# Nanobody substitutions at a tryptophan site on a phosphotransferase

A tryptophan on a β-strand is the landmark of this site on a phosphotransferase from Gammaproteobacteria. Beside it lies a helix bearing leucines, an arginine and a glutamate, and a nanobody (VHH) spans both elements. None of the binders described here has been made or assayed, so all structures and binding effects are computed predictions.

Target sequence: MCLLEAVLAWDEQTIRCTTDSHRDPRNPLRSDERLSALHLCEYGAQAMAVHGGLLARLEHGGTAAPGMLAALREVEFAVERIDDIEGPLTVVAHKKIVGPTGWLYEFEVAAGARWLARGRVSVIRP

Starting nanobody: QVQLVESGGGLVQAGGSLRLSCAASGSLEDVLILGWYRQAPGKQRELVAAISSQGKLRYADSVKGRFTLSRDNAKNTVYLQMNSLKPEDTAVYYCNVIERGDYWGQGTQVTVSS

Folding the sequences together gives this model.
Amino acid sequence: MCLLEAVLAWDEQTIRCTTDSHRDPRNPLRSDERLSALHLCEYGAQAMAVHGGLLARLEHGGTAAPGMLAALREVEFAVERIDDIEGPLTVVAHKKIVGPTGWLYEFEVAAGARWLARGRVSVIRP
Amino acid sequence: QVQLVESGGGLVQAGGSLRLSCAASGSLEDVLILGWYRQAPGKQRELVAAISSQGKLRYADSVKGRFTLSRDNAKNTVYLQMNSLKPEDTAVYYCNVIERGDYWGQGTQVTVSS
Repeated sequence: MCLLEAVLAWDEQTIRCTTDSHRDPRNPLRSDERLSALHLCEYGAQAMAVHGGLLARLEHGGTAAPGMLAALREVEFAVERIDDIEGPLTVVAHKKIVGPTGWLYEFEVAAGARWLARGRVSVIRP
Repeated sequence: QVQLVESGGGLVQAGGSLRLSCAASGSLEDVLILGWYRQAPGKQRELVAAISSQGKLRYADSVKGRFTLSRDNAKNTVYLQMNSLKPEDTAVYYCNVIERGDYWGQGTQVTVSS
């Protein structure tokens, strides 16, 4: 399920995406009509995946190599739920470390100037 | 939503030139990546030339100095100028645009005879 709706900008190190999917009552991550802020980590992971796909297409014409989520670290949330947050979310992912065995990204999620979540995501190459 | 139609392929002798065109049904100004890829029989599709929205231009090593990617945003058209063609350039050439989705043209055959 794609939680991100558009890419606003990207380069070799960073991607910025936007979405209103947190307000969609059909969002599959909802429980009891609420969308927990914990799911912002999935928003971050999807931004990372989109960024990897763009890099792969530009570098060698392919698609992103498969990877397995290895860890979430230093995750912080400013809110408990996000289904009631007005306006679009902005999801930014920054590529920090690329090694032979995997990648490390930092992600941030905001609504306008309102910071909602941040964390680090590592992925290992199978 | 975006349709891509390639043209300009054909049969050419080694050392010759061809110019491929890719007409897009919509604006190319806000695409994330656009470019050309090729697939020879029995091989995987490979990069030929592409440009990102930030202006990063990439060419496959095998075509550097011989092929030039360009575009005309007013005509919503992407071009590939192919000079000094070699038999190993024989392939189906595909236009690709990544915008909201990942869009591919139908391909145009380029055949280079020795």

Residues are numbered sequentially along each chain, without an antibody numbering scheme. The target's strand runs from V7 through W10 to D11, followed by E12 in a loop; its helix presents L54, R57, L58, E59 and H60, followed by G61. Substitutions always refer to the binder, and each design is compared with the parent, the best sequence up to that point.

## 1. I33W

Built from the starting sequence, the I33W variant is predicted to be a much weaker binder. In the parent, I33 of CDR1 nestles among the target's W10, L54, R57 and L58, touching both strand and helix. With tryptophan, no reliable complex emerges. The indole is probably too bulky for a space that suits isoleucine.

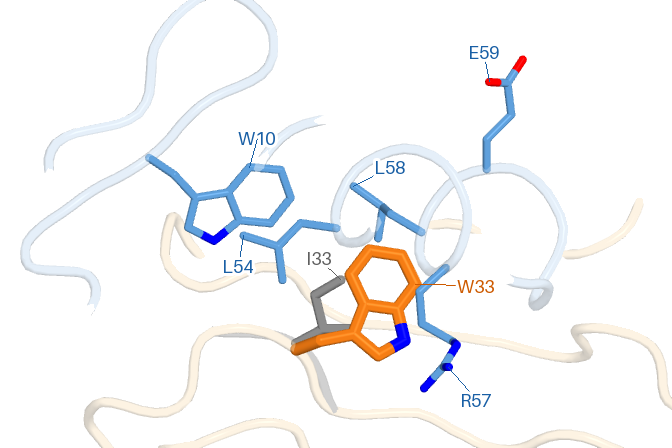
I33W laid onto the parent's pose near target W10, L54, R57 and L58, with the old side chain gray, the new one orange and target residues blue. Throughout, dashed lines are the polar contacts of just the one model drawn; the text counts only contacts that most of the models share.

## 2. A50M

It would seem that A50M leaves predicted affinity far lower. The binder's A50, in CDR2, only grazes target L58, which might suggest space to fill. Yet the methionine variant has no dependable binding mode, so any gap is likely too small for so long a side chain.

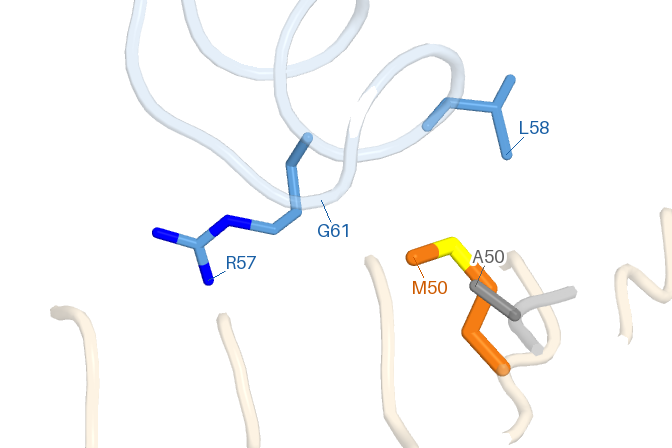
A50M beside target R57, L58 and G61.

## 3. K56N

In silico, K56N should lower affinity. The parent's K56, in CDR2, forms a salt bridge with target E12 and rests against target L58, whereas the shorter, neutral asparagine scarcely reaches either. The binder's R58 takes up a salt bridge with E12 and gives up its contact with target E59, an exchange that apparently fails to compensate.

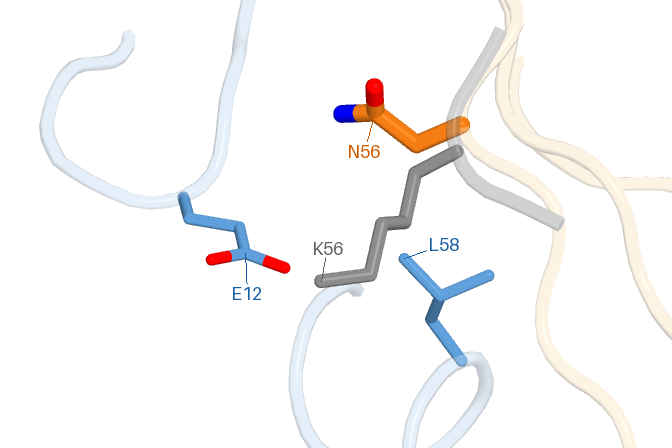
K56N with target E12 and L58.

## 4. I33Y+N96V+D102N

For I33Y+N96V+D102N, the prediction is that binding falls sharply. The design puts an aromatic ring in place of the enclosed I33 and alters both CDR3 residues that bond to target R57: N96, through a hydrogen bond, and D102, through a salt bridge. No credible complex results, and the loss cannot be assigned to any one substitution.

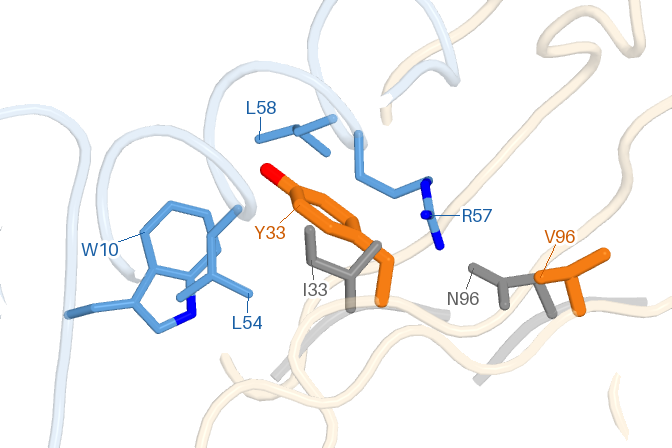
I33Y and N96V laid onto the parent's pose near target W10, L54, R57 and L58.

## 5. Q54A

The Q54A variant may well bind more tightly than the parent, according to the prediction. At this CDR2 position, glutamine and alanine both lie against target D11, so the contacts do not explain the gain. The glutamine's amide, which makes no hydrogen bond to the target, appears dispensable. Q54A is carried forward in the new parent.

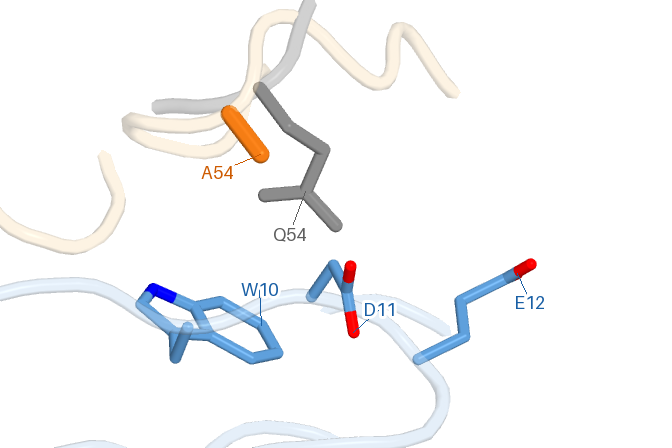
Q54A beside target W10, D11 and E12.

## 6. L32R+A50I+R58K

L32R+A50I+R58K points to a large loss of predicted affinity, and its placement on the target is unresolved. In the parent, L32 of CDR1 covers the target's V7, W10 and L54 and makes a backbone hydrogen bond to W10. Arginine brings a charge to that hydrophobic patch, while isoleucine adds bulk beside target L58. Either could be harmful, but neither is separated here from the exchange of basic residues at binder position 58.

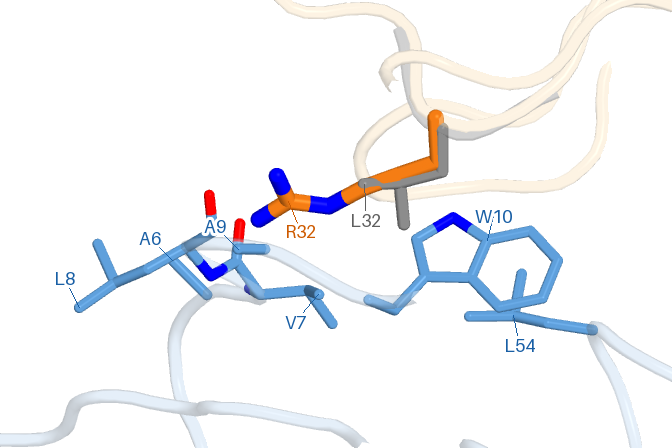
L32R laid onto the parent's pose near target V7, W10 and L54.

## 7. R58K

Built from the parent, the R58K variant is predicted to be neither appreciably stronger nor weaker. Lysine, like arginine at this CDR2 position, lies along target L58 and forms a salt bridge with target E59. This suggests that the other two substitutions account for the loss in design 6. The parent keeps its arginine.

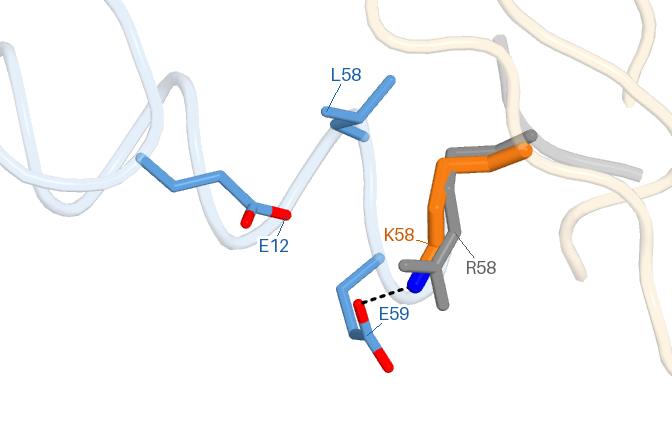
R58K with target E12, L58 and E59.

## 8. I98S

I98S would seem to leave computed affinity much lower. The parent's I98, in CDR3, leans on target L54 and R57, and with serine the complex is no longer convincingly placed. A small polar side chain presumably cannot replace the cover that isoleucine gives to the leucine and the arginine's long stem.

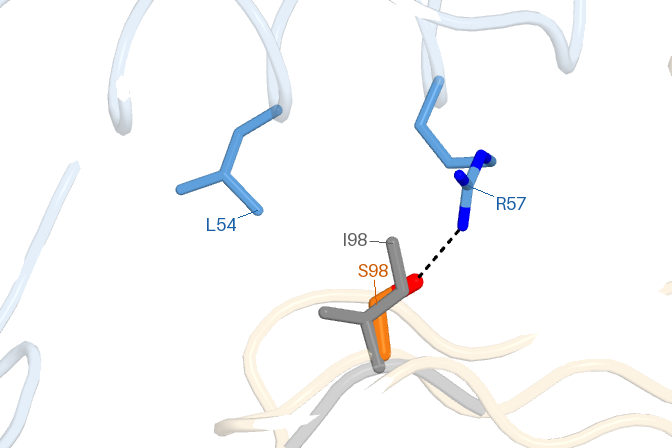
I98S beside target L54 and R57.

## 9. N96D

In silico, N96D should lower affinity severely. The binder's N96 hydrogen-bonds to target R57, and aspartate might be expected to turn that bond into a salt bridge. Instead, the variant yields no trustworthy complex. One possibility is that a second carboxylate is poorly accommodated where the binder's D102 already pairs with the arginine.

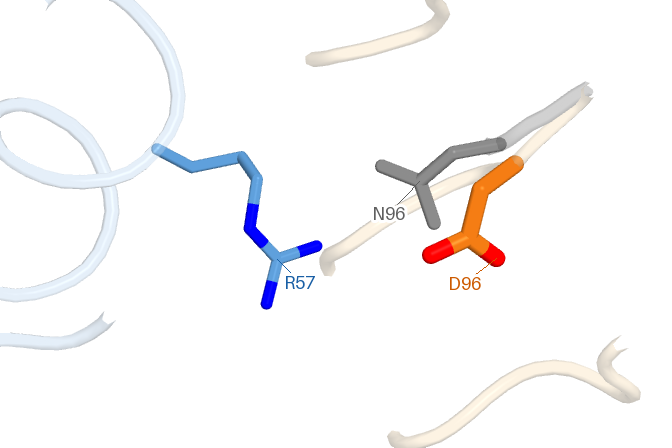
N96D laid onto the parent's pose near target R57.

## 10. L32Y+S53F+N96L

With L32Y+S53F+N96L, predicted binding drops steeply, and the nanobody adopts a different pose. Its Y32 leaves the patch around target W10 to touch target C2 and hydrogen-bond to target Q46 and the backbone of target L4. Binder F53 also meets C2, where serine had hydrogen-bonded to W10, and binder L96 trades the bond to target R57 for contact with target W10 and L54. These new contacts seem a poor replacement for the original arrangement, though no single cause can be identified.

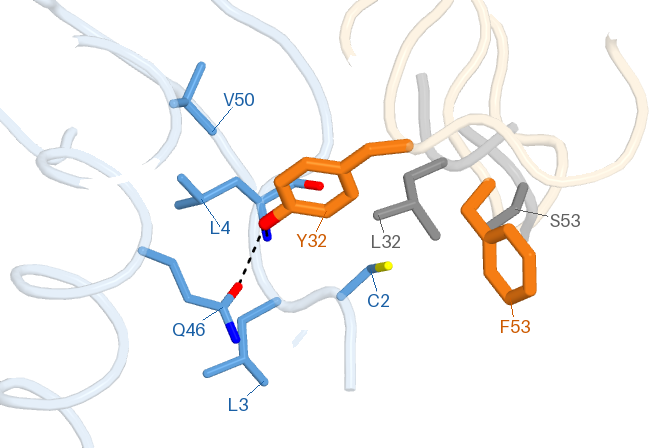
L32Y and S53F near target C2, L4 and Q46, with the parent laid onto the variant's pose.

## 11. A50I+N96E+I98F

The A50I+N96E+I98F variant may well bind far less tightly than the parent, as modelled. All three side chains grow on the surface facing the target helix, where the originals touch L58, R57 and L54, and no reliable pose remains. Crowding is plausible, as is the added negative charge at binder position 96, but their effects cannot be separated.

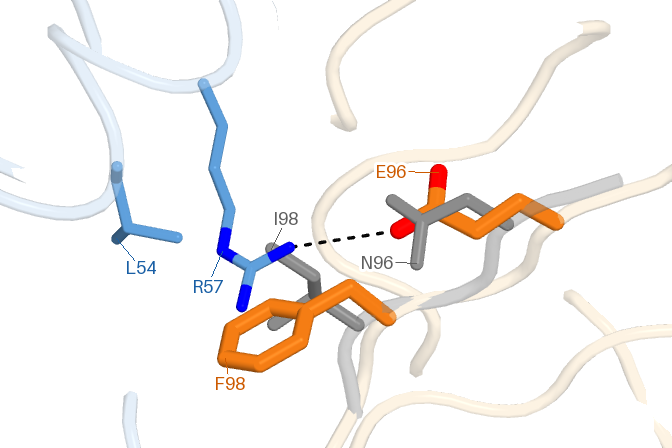
I98F and N96E beside target L54 and R57.

## 12. S53M

S53M points to a gain in predicted affinity. The CDR2 serine's hydrogen bond to target W10 gives way to methionine contacts with both A9 and W10 of the strand, and this flexible nonpolar cover appears to be worth more. In the binder's framework, L47 gains contact with target H60, while Y37 loses its contact with target R57, including a hydrogen bond to that residue's backbone. The design becomes the parent, carrying S53M with Q54A.

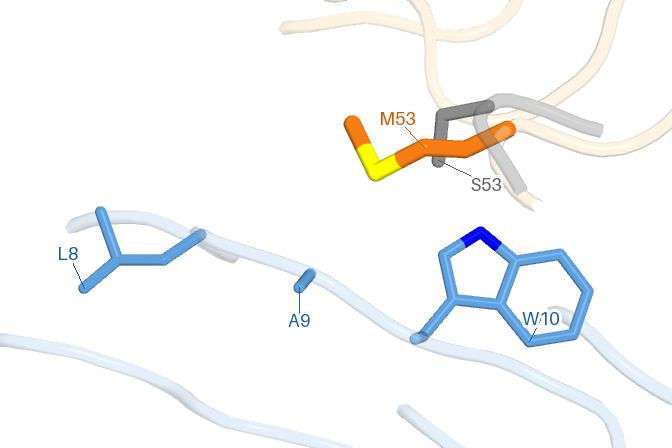
S53M with target L8, A9 and W10.

## 13. V31A+A54W+R58K

Built from this parent, the V31A+A54W+R58K variant is predicted to be the stronger binder. Where the binder's A54 touches only target D11, tryptophan spreads across target W10, D11, E12 and L58. Binder K58 pairs with target E59, whereas the arginine in this parent pairs with E12, and binder position 31 makes no lasting target contact in either form. Elsewhere, binder Y37 gains a hydrogen bond to target R57 and binder S52 loses touch with W10.

The tryptophan's broad footprint is the likeliest source of the gain, although it is not tested alone. All three substitutions pass into the new parent.

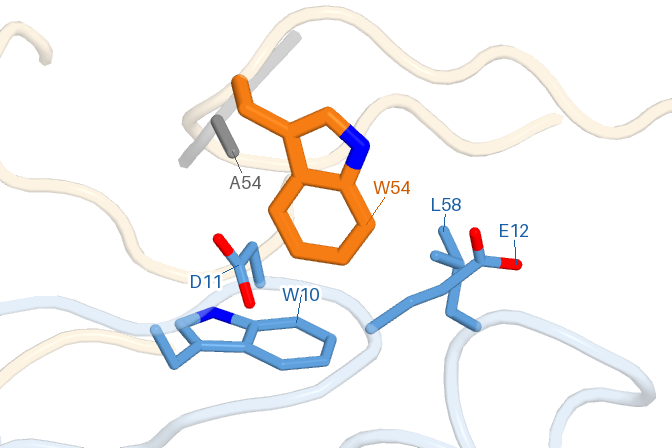
A54W with target W10, D11, E12 and L58.

## 14. D102W

It would seem that D102W leaves predicted affinity far lower. The parent's D102 forms a salt bridge with target R57, and the tryptophan variant has no well-defined pose. Loss of the charge partner is a likely cause, possibly compounded by the size of the indole.

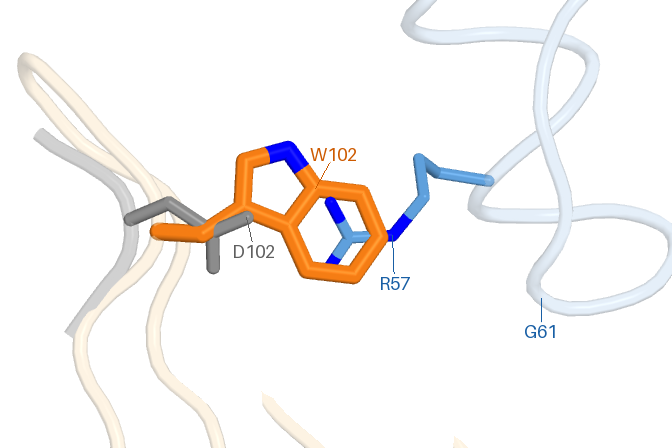
D102W laid onto the parent's pose near target R57 and G61.

## 15. A50V+S52G+D102E

In silico, A50V+S52G+D102E should lower affinity. The binder's V50 meets target L58 more fully than alanine does, but its G52 gives up most of serine's contact with the same leucine. Binder E102 preserves the salt bridge to target R57. A poorer fit around the leucine, a more flexible CDR2 or the longer acidic side chain could each contribute.

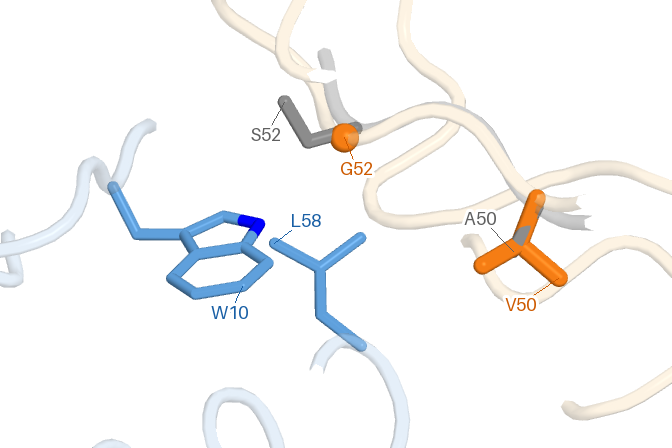
S52G and A50V beside target W10 and L58.

## 16. K58R

For K58R, the prediction is that binding stays about level. The restored arginine keeps the contact with target L58 and the salt bridge to target E59, and the parent retains lysine. As in design 7, the two basic residues appear interchangeable, which makes R58K an unlikely explanation for the gain in design 13.

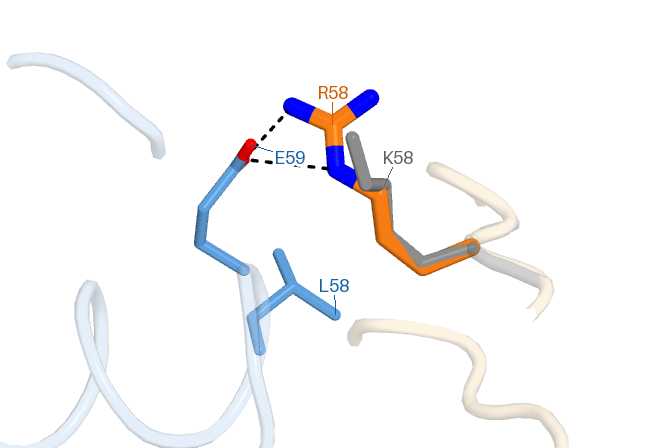
K58R with target L58 and E59.

## 17. I98E

The I98E variant may well bind less tightly than the parent, on the computed evidence. Glutamate forms a salt bridge with target R57, replacing isoleucine's nonpolar contact with that residue. Together with I98S, this suggests that the position is better used to cover the arginine than to offer it another polar partner.

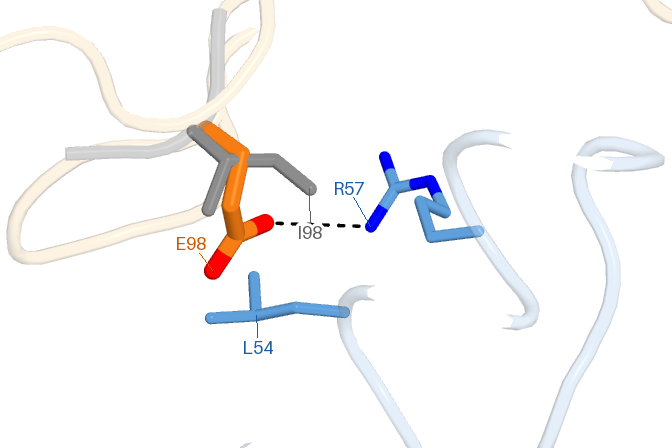
I98E beside target L54 and R57.

## 18. M53W

M53W points to a loss of predicted affinity. Tryptophan touches target A9 and W10 just as methionine does, so the contacts alone give no reason. The flexible methionine may simply conform to the strand better than a rigid ring can.

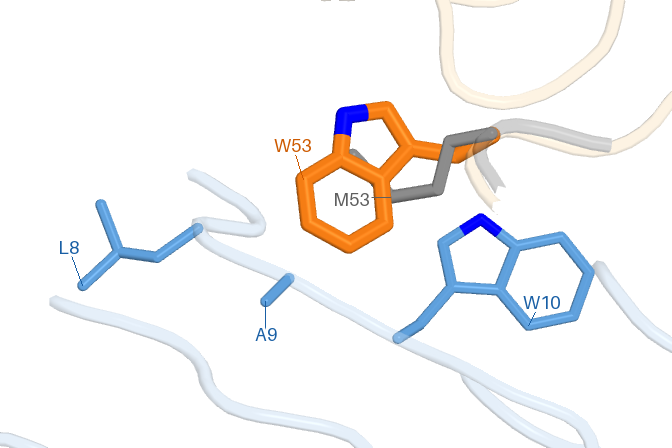
M53W with target L8, A9 and W10.

## The resulting design and the preferences of the site

Design 13 is the best overall. It differs from the start by V31A+S53M+Q54W+R58K and is predicted to bind far more strongly, with a confidently modelled interface.

Final nanobody: QVQLVESGGGLVQAGGSLRLSCAASGSLEDALILGWYRQAPGKQRELVAAISMWGKLKYADSVKGRFTLSRDNAKNTVYLQMNSLKPEDTAVYYCNVIERGDYWGQGTQVTVSS

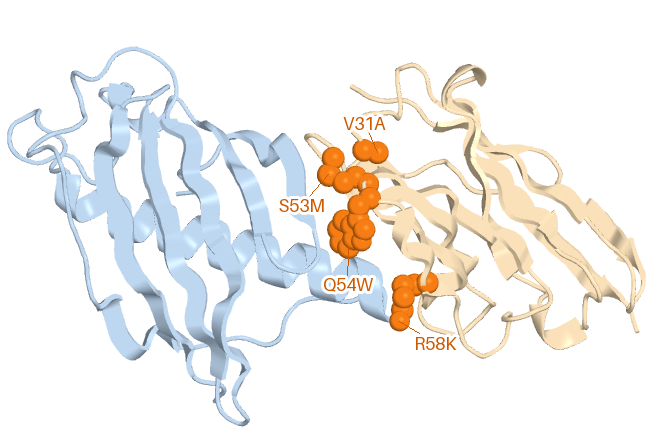
The final complex, with the target pale blue, the binder pale orange and the side chains that differ from the start shown as orange spheres.

The predictions favor nonpolar cover around target W10 and its neighboring leucines. Binder L32 and I33 supply the center of that cover, and CDR2 extends it with a flexible methionine at position 53 and, probably, a tryptophan at 54. At the acidic edge, they favor lysine at binder position 56 for target E12, and accept either lysine or arginine at 58 for target E59.

Around target R57, the favored arrangement is a neutral amide at binder position 96, an aliphatic side chain at 98 and a carboxylate at 102, supported by a hydrogen bond from framework Y37. The predictions argue against extra bulk at binder positions 33 and 50, tryptophan at 53 or 102, and serine at 98. They also disfavor additional acids at 96 or 98, however inviting the nearby arginine appears.